The target was an IPExxxVDY family protein from Catalimonadaceae, possibly a single domain of it. The site comprised a helical stretch, the loops on either side and a nearby strand. The binder was a 69-residue minibinder with three helices.

Target sequence: MTISRELQVSIPCDFDLLGIVTPAREYKLAWSLNQSLGLKLAKSQDLVINFVNDRCIIISNFVFATSHCTFRLLKNKALSGSASDFLLPELKNLDYFLLIKNESDTFELDSYVSRLPTIDAVQSFTTINVNNLDNKENLLF

Starting binder: MTKKQKEIIKVAKEVVKEYKKGNSEKGEEIQKKFLEENNGEGYDSLDEESEEYKAFDLFYMLLQEFEAQ

The predicted pose of the binder on its target:
């Protein structure tokens, strides 16, 4: 059935996504996450996201990669473009995303999530169901 | 290099040194003291062109750089 196939056909998203609300600037947030979560997020080359309407935006990107896991701290509000340009426009209230691509058998998302409330820079956070995002193709970099 | 920049470098090195020893409580204490002495409690709300913003942005950037060494 066409409806059934559409509901099962989705963009493959093999990562976890957390949204963060914070007044903190990106270097402060990255430092806070590093110390609390045992990460080494470092500023990396900005991401260029191309939209179907011939616009592109520039997104701030911090990266920490191991042999089996990659963490990215992504600023939702674009560095370039209009003041209303976002990586995920449907989630304008979230300031940053923590994106985790994991290939390890021993990875436990809950070990990171449980420590987020202890971080002063993190005002609030949420786990995001990527399959429900209108703009999840923006995360396929 | 200005006197303020030299201070920021020194404090950032000290903070990272304590964290690398496992002294996270001491590292946090040093950070808090630096913020208090430099009116940095409102850093997140500062105008990006202000000297205070630039100083704190540099501080956190150096924390990253020194930790990577």
């Amino acid at each position: 059935m066409t409806i059934s196939r559409e509901l099962q056909v989705s963009i493959p998203c093999d990562f976890d996504l957390l949204g963060i609300v914070t007044p903190a600037r990106e270097y402060k947030l990255a430092w806070s996450l590093n110390q609390s979560l045992g990460l080494k997020l470092a500023k990396s080359q900005d991401l260029v996201i191309n939209f179907v309407n011939d616009r592109c935006i520039i997104i701030s990107n911090f990266v920490f990669a191991t042999s089996h896991c990659t963490f990215r701290l992504l600023k939702n509000k674009a560095l370039s473009g209009s003041a209303s340009d976002f990586l995920l426009p449907e989630l304008k209230n979230l300031d940053y995303f923590l994106l985790i691509k994991n290939e390890s058998d021993t990875f436990e998302l809950d070990s990171y999530v449980s420590r987020l409330p202890t971080i002063d820079a993190v005002q609030s956070f949420t786990t995001i169901n990527v399959n429900n995002l209108d703009n999840k193709e923006n995360l396929l970099f | 290099m200005t006197k303020k920049q030299k201070e920021i470098i020194k404090v950032a090195k000290e903070v990272v040194k304590e964290y690398k020893k496992g002294n996270s409580e001491k590292g946090e204490e040093i950070q808090k003291k630096f913020l208090e002495e430099n009116n940095g409690e409102g850093y997140d709300s500062l105008d990006e062109e202000s000297e205070e913003y630039k100083a704190f942005d540099l501080f956190y950037m150096l924390l990253q750089e020194f930790e990577a060494q």

The target's helical stretch presented Tyr27, Lys28, Trp31, Asn34 and Gln35, with Arg25 in the preceding loop and Leu39 to Lys43 in the following one. All structures here were modelled, so every binding effect is a prediction and none was measured. Each round made swaps in the reference, the best binder up to that point.

The first round put methionine in place of Glu48, leucine in place of Met61 and aspartate in place of Glu67. The predicted result was far worse binding. No reliable pose emerged. The binder's Glu48 had formed a salt bridge with target Arg25, Met61 had rested on target Tyr27, and Glu67 had reached target Trp31 and Gln35. Methionine cannot pair with a charge and aspartate is shorter than glutamate, but the damage could not be assigned to one swap.

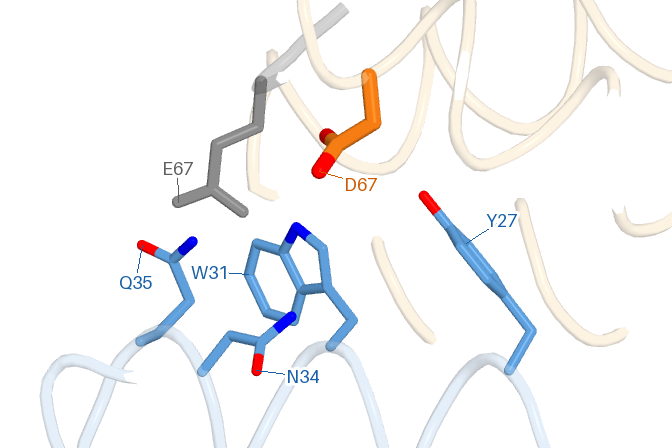
Aspartate in place of Glu67 near target Tyr27, Trp31, Asn34 and Gln35, with the old side chain gray, the new one orange and target residues blue. These views use one predicted model apiece and draw its polar contacts as dashes; the discussion ignores those that don't recur across predictions.

With methionine in place of Gln31 and asparagine in place of Gln64, the binder was predicted to outperform the reference. Met31 lay against target Trp31 where glutamine had hydrogen-bonded to it, and the binder's Val15 and Val16 joined in. The shorter amide at 64 kept target Tyr27, reached Phe62 and moved its backbone hydrogen bond from target Lys43 to Leu41. Closer packing may have helped, and both swaps were carried forward.

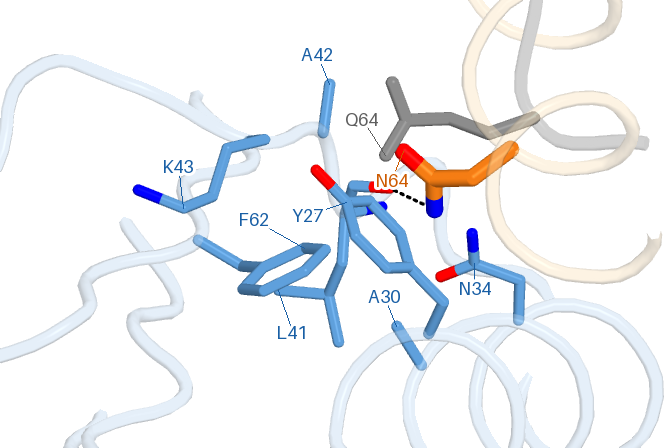
Asparagine in place of Gln64, with target Tyr27, Leu41, Lys43 and Phe62.

When serine went in place of Leu63, the binder was expected to bind far worse. This leucine in the third helix had sat against target Trp31, and without it the model found no convincing pose. A small polar side chain probably could not cover the indole or support the surrounding packing.

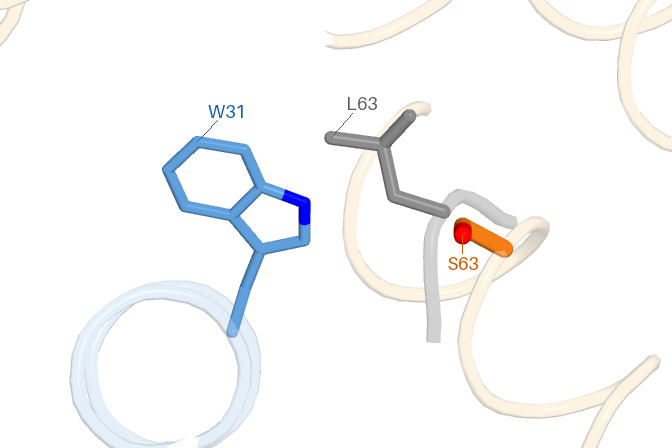
Serine in place of Leu63, beside target Trp31.

Judged against the reference, tyrosine in place of Glu67 gave a predicted hold neither firmer nor looser. Glutamate had hydrogen-bonded to target Asn34 and Gln35, whereas the ring leaned on Gln35 and Lys40; both touched target Trp31. Packing apparently made up for the lost bonds, and the reference stood.

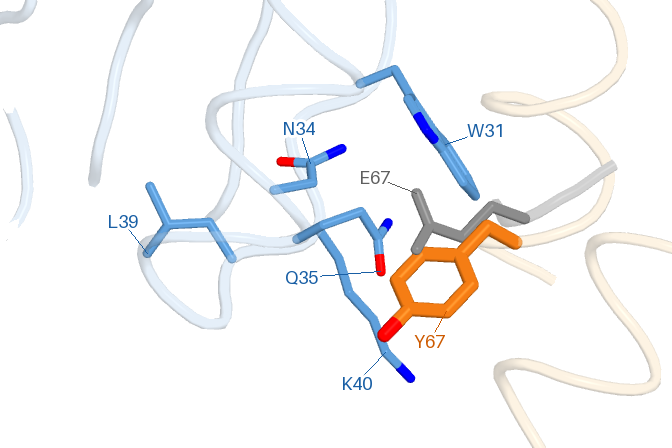
Tyrosine in place of Glu67, with target Trp31, Asn34, Gln35 and Lys40.

Next to the reference, the variant with glutamine in place of Asp57 bound better in the model. Both side chains only grazed target Tyr27, but the binder's loop gained backbone hydrogen bonds from Tyr43 and Asp44 to target Arg25. The benefit may therefore have been indirect, with a neutral residue in the third helix letting the loop settle. Gln57 was kept.

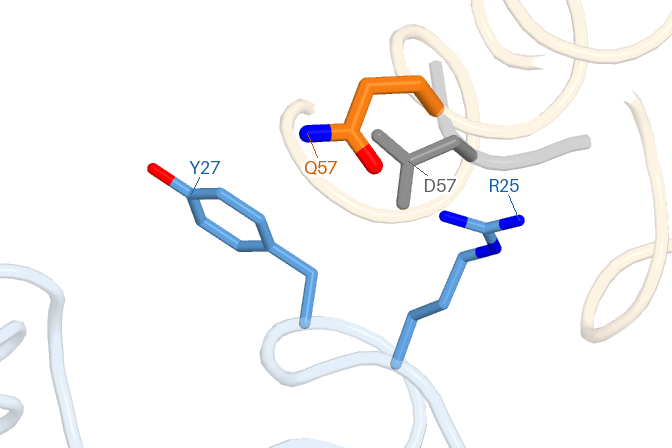
Glutamine in place of Asp57, near target Arg25 and Tyr27.

With valine in place of Ile9, lysine in place of Glu28 and glutamine in place of Met31, the computed interface became weaker. The first two positions had no lasting contact with the target. Gln31 exchanged packing on target Trp31 for a hydrogen bond, while the binder's Asn64 lost its bonds to the backbone of target Leu41 and Lys43 and found that of Tyr27. Any of the swaps could have been responsible.

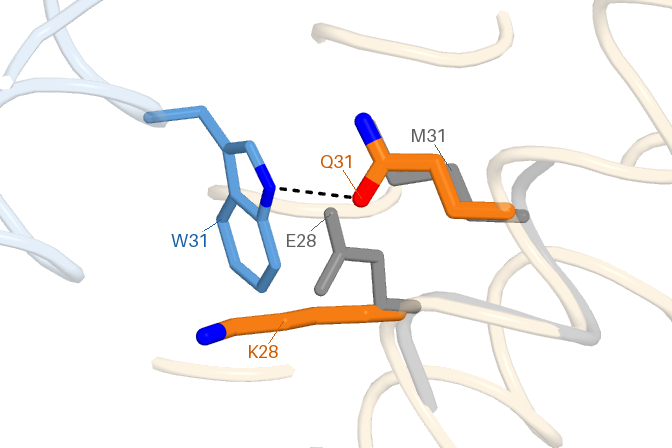
Glutamine in place of Met31 and lysine in place of Glu28, with target Trp31.

Then came glutamine in place of both Tyr43 and Leu46, and isoleucine in place of Leu63: predicted binding was far worse. The binder had no dependable pose. Both loop residues had bonded to target Arg25 through their backbones, and the tyrosine ring had also covered target Arg25 and Lys28. Polar replacements may have unsettled the loop, or the branched isoleucine may have fitted poorly against target Trp31.

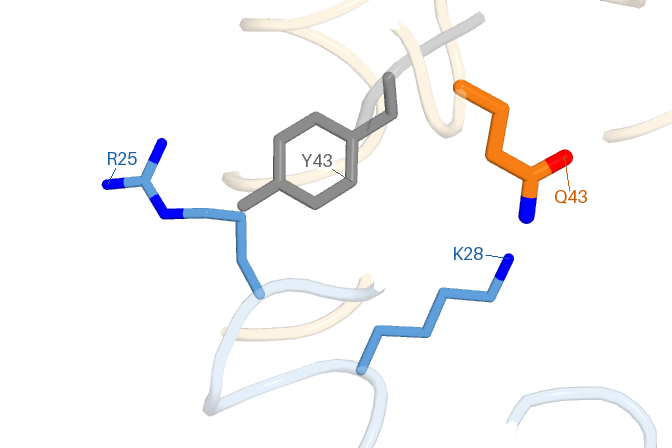
Glutamine in place of Tyr43, with target Arg25 and Lys28.

Assessed with tryptophan in place of Tyr19, glutamate in place of Asp44 and methionine in place of Leu63, the binder fell far below the reference in predicted binding. Again it could not be placed reliably. Tyr19 and Leu63 had both met target Trp31. Asp44 had fitted against target Pro23 and Ala24, bonded to the Arg25 backbone and paired with Lys28. Each swap preserved general character, which suggested that exact shape mattered at one or more of these positions.

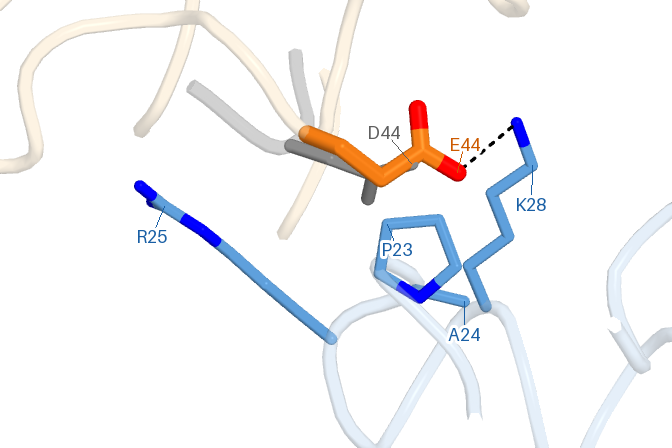
Glutamate in place of Asp44, with target Pro23, Ala24, Arg25 and Lys28.

When proline went in place of Asp44, glutamine in place of Leu46 and histidine in place of Tyr53, the binder was expected to bind far worse. All three original residues had engaged target Arg25, and no trustworthy pose remained. Proline offers neither a backbone NH nor a charge for target Lys28, and histidine offers a smaller ring, so several losses may have combined.

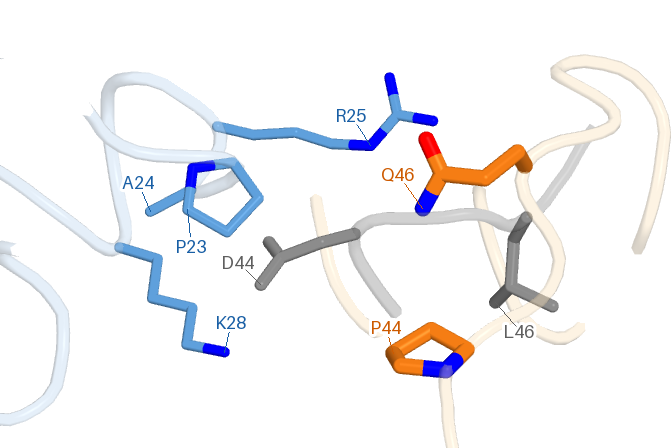
Proline in place of Asp44 and glutamine in place of Leu46, laid onto the earlier pose beside target Pro23, Ala24, Arg25 and Lys28.

Against the reference, glutamate in place of Asp44, serine in place of Glu48 and leucine in place of Ala68 gave a far looser predicted hold. The binder shifted, and Glu44 paired with target Lys75 instead of Lys28. Ser48 lost the salt bridge to target Arg25, and Leu68 found no stable partner. The two original acids had plausibly helped to fix the binder's orientation.

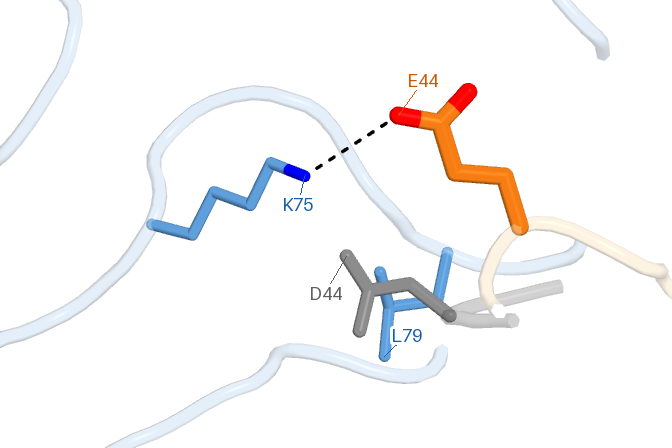
Glutamate in place of Asp44, with the old binder laid onto the new pose near target Lys75 and Leu79.

Beside the reference, the variant with alanine in place of Gly27 and glutamate in place of Ala55 bound far worse in the model. Neither helical position touched the target consistently, before or after, so the contacts did not explain the drop.

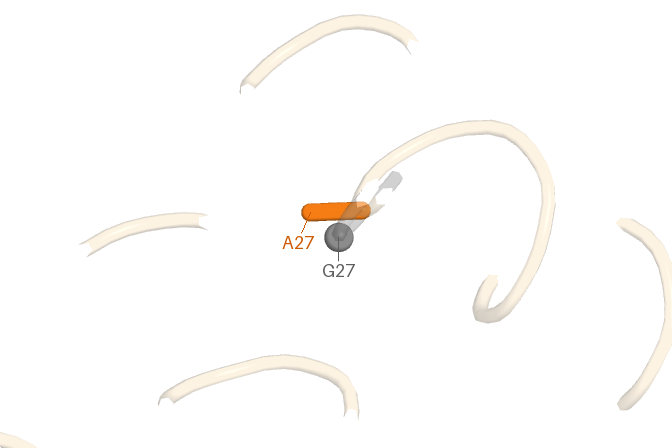
Alanine in place of Gly27, with no target residue close enough to draw.

With alanine in place of Gly27, glutamine in place of Met31 and asparagine in place of Glu67, the computed interface became stronger. Asn67 stayed on target Trp31 but traded bonds to Asn34 and Gln35 for one to the Leu39 backbone. The binder's Tyr19 picked up the backbone of target Asn34 and Gln35, and Gln31 again bonded to target Trp31. Ala27 still made no lasting contact. All three were retained. Ala27 and Gln31 had each appeared in a poorer variant, so their effect seemed to depend on the accompanying swaps.

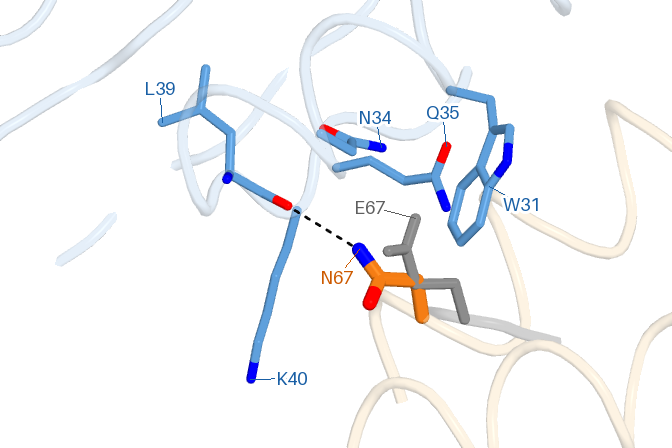
Asparagine in place of Glu67, with target Trp31, Asn34, Gln35 and Leu39.

As for threonine in place of Tyr19, leucine in place of Asn64 and tryptophan in place of Asn67, the prediction was worse binding. Thr19 hardly reached target Gln35. Leu64 packed widely but gave up asparagine's hydrogen bonds to target Asn34 and the backbone of Tyr27 and Trp31. Trp67 kept the bond to target Leu39 and added packing. The extra nonpolar contact apparently did not repay the lost polar ones.

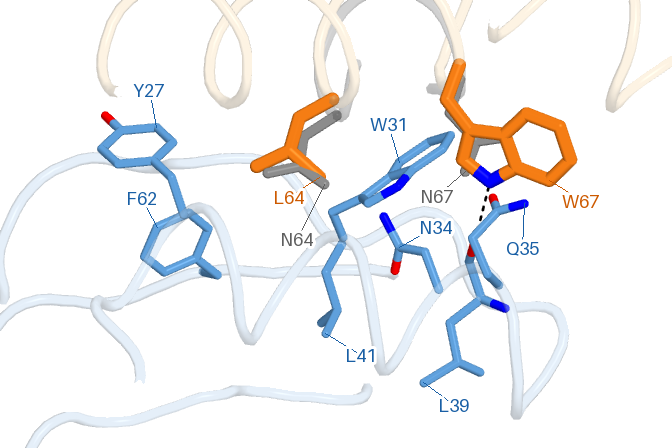
Leucine in place of Asn64 and tryptophan in place of Asn67, with target Tyr27, Trp31, Asn34, Leu39 and Phe62.

Given leucine in place of both Val15 and Ala68, and isoleucine in place of Glu65, the binder was predicted to underperform the reference by a wide margin. Leu15 reached target Trp31 and Leu68 met target Lys40 and Ala42, while Ile65 lost a faint contact. However, the binder's Asn64 left target Ala30, and Asn67 lost its bond to target Leu39. Added bulk may have pushed the third helix out of position.

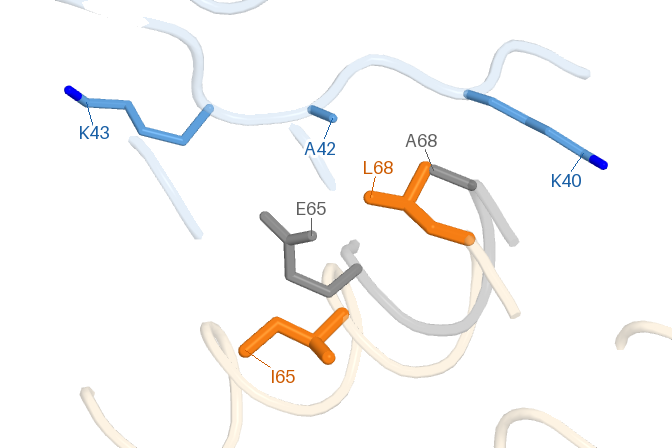
Leucine in place of Ala68 and isoleucine in place of Glu65, with target Lys40, Ala42 and Lys43.

When leucine went in place of Asn39, the binder was expected to bind far worse. Neither residue held on to the target, yet the binder's Tyr43 lost its bond to target Arg25, and Tyr19 lost those to target Asn34 and Gln35. Some new packing appeared elsewhere. Asparagine often stabilizes turns, and here it may have shaped the binding loop.

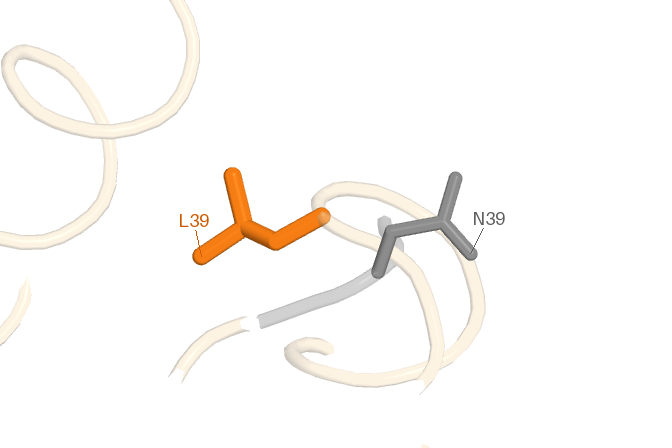
Leucine in place of Asn39, with the old binder laid onto the new pose and no target residue close enough to draw.

Judged against the reference, leucine in place of both Ile30 and Phe56, with lysine in place of Gly42, gave a firmer predicted hold. None of these positions contacted the target steadily. The binder's Tyr19 returned to target Trp31 at the cost of its bonds to the target backbone, and Asp44 lost one bond to target Arg25. These changes did not readily explain the gain, but the variant became the reference.

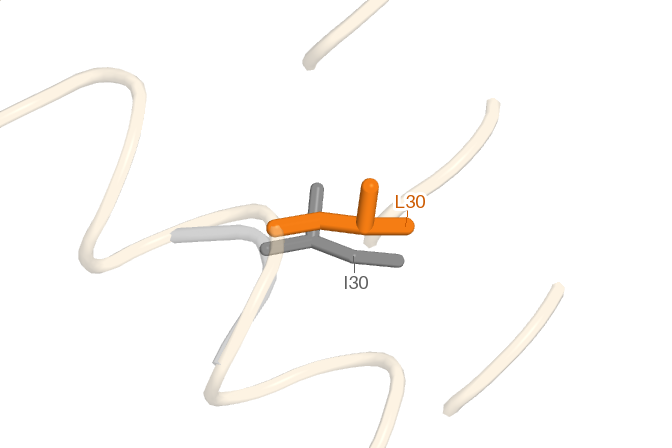
Leucine in place of Ile30, with no target residue close enough to draw.

Next to the reference, the variant with phenylalanine in place of Tyr19 bound about equally well in the model. The ring stayed on target Gln35 but no longer lay against Trp31. The hydroxyl seemed dispensable in this setting, though the swap was not adopted.

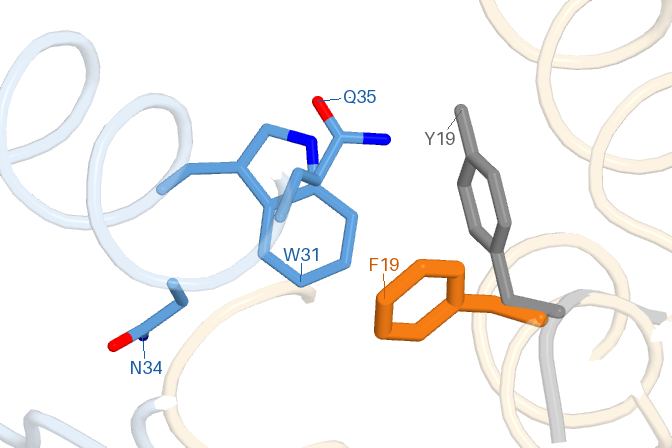
Phenylalanine in place of Tyr19, with target Trp31, Asn34 and Gln35.

The best design was thus the one from the sixteenth round, which had a confidently modelled interface and was predicted to bind far better than the start. It carried Ala27, Leu30, Lys42, Leu56, Gln57, Asn64 and Asn67.

Final binder: MTKKQKEIIKVAKEVVKEYKKGNSEKAEELQKKFLEENNGEKYDSLDEESEEYKALQLFYMLLNEFNAQ

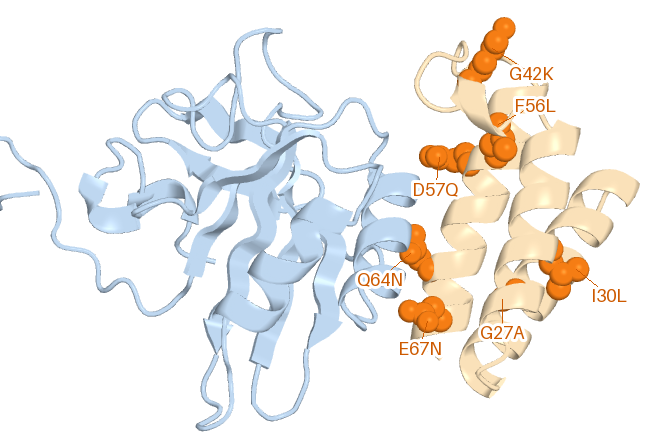
The final complex, with the target pale blue, the binder pale orange and side chains that differ from the start as orange spheres.

The predictions favored a binder that surrounded target Trp31 with nonpolar and aromatic side chains, here Val16, Tyr19, Tyr60 and Leu63, with Gln31 adding a hydrogen bond. Binder position 19 accepted either tyrosine or phenylalanine, while Gln57, Tyr60 and Met61 covered target Tyr27. Short amides at binder positions 64 and 67 suited the target's exposed backbone, although tyrosine had matched glutamate at 67. Around target Arg25 and Lys28, the models favored acids at binder positions 44 and 48, tyrosines at 43 and 53, and an intact loop including Asn39 and Leu46.

The clearest things to avoid were serine at binder position 63 and leucine at 39, each of which sharply lowered predicted binding on its own. Every variant that replaced Asp44 or Glu48, or enlarged Ala68, also fared much worse, though always alongside other swaps.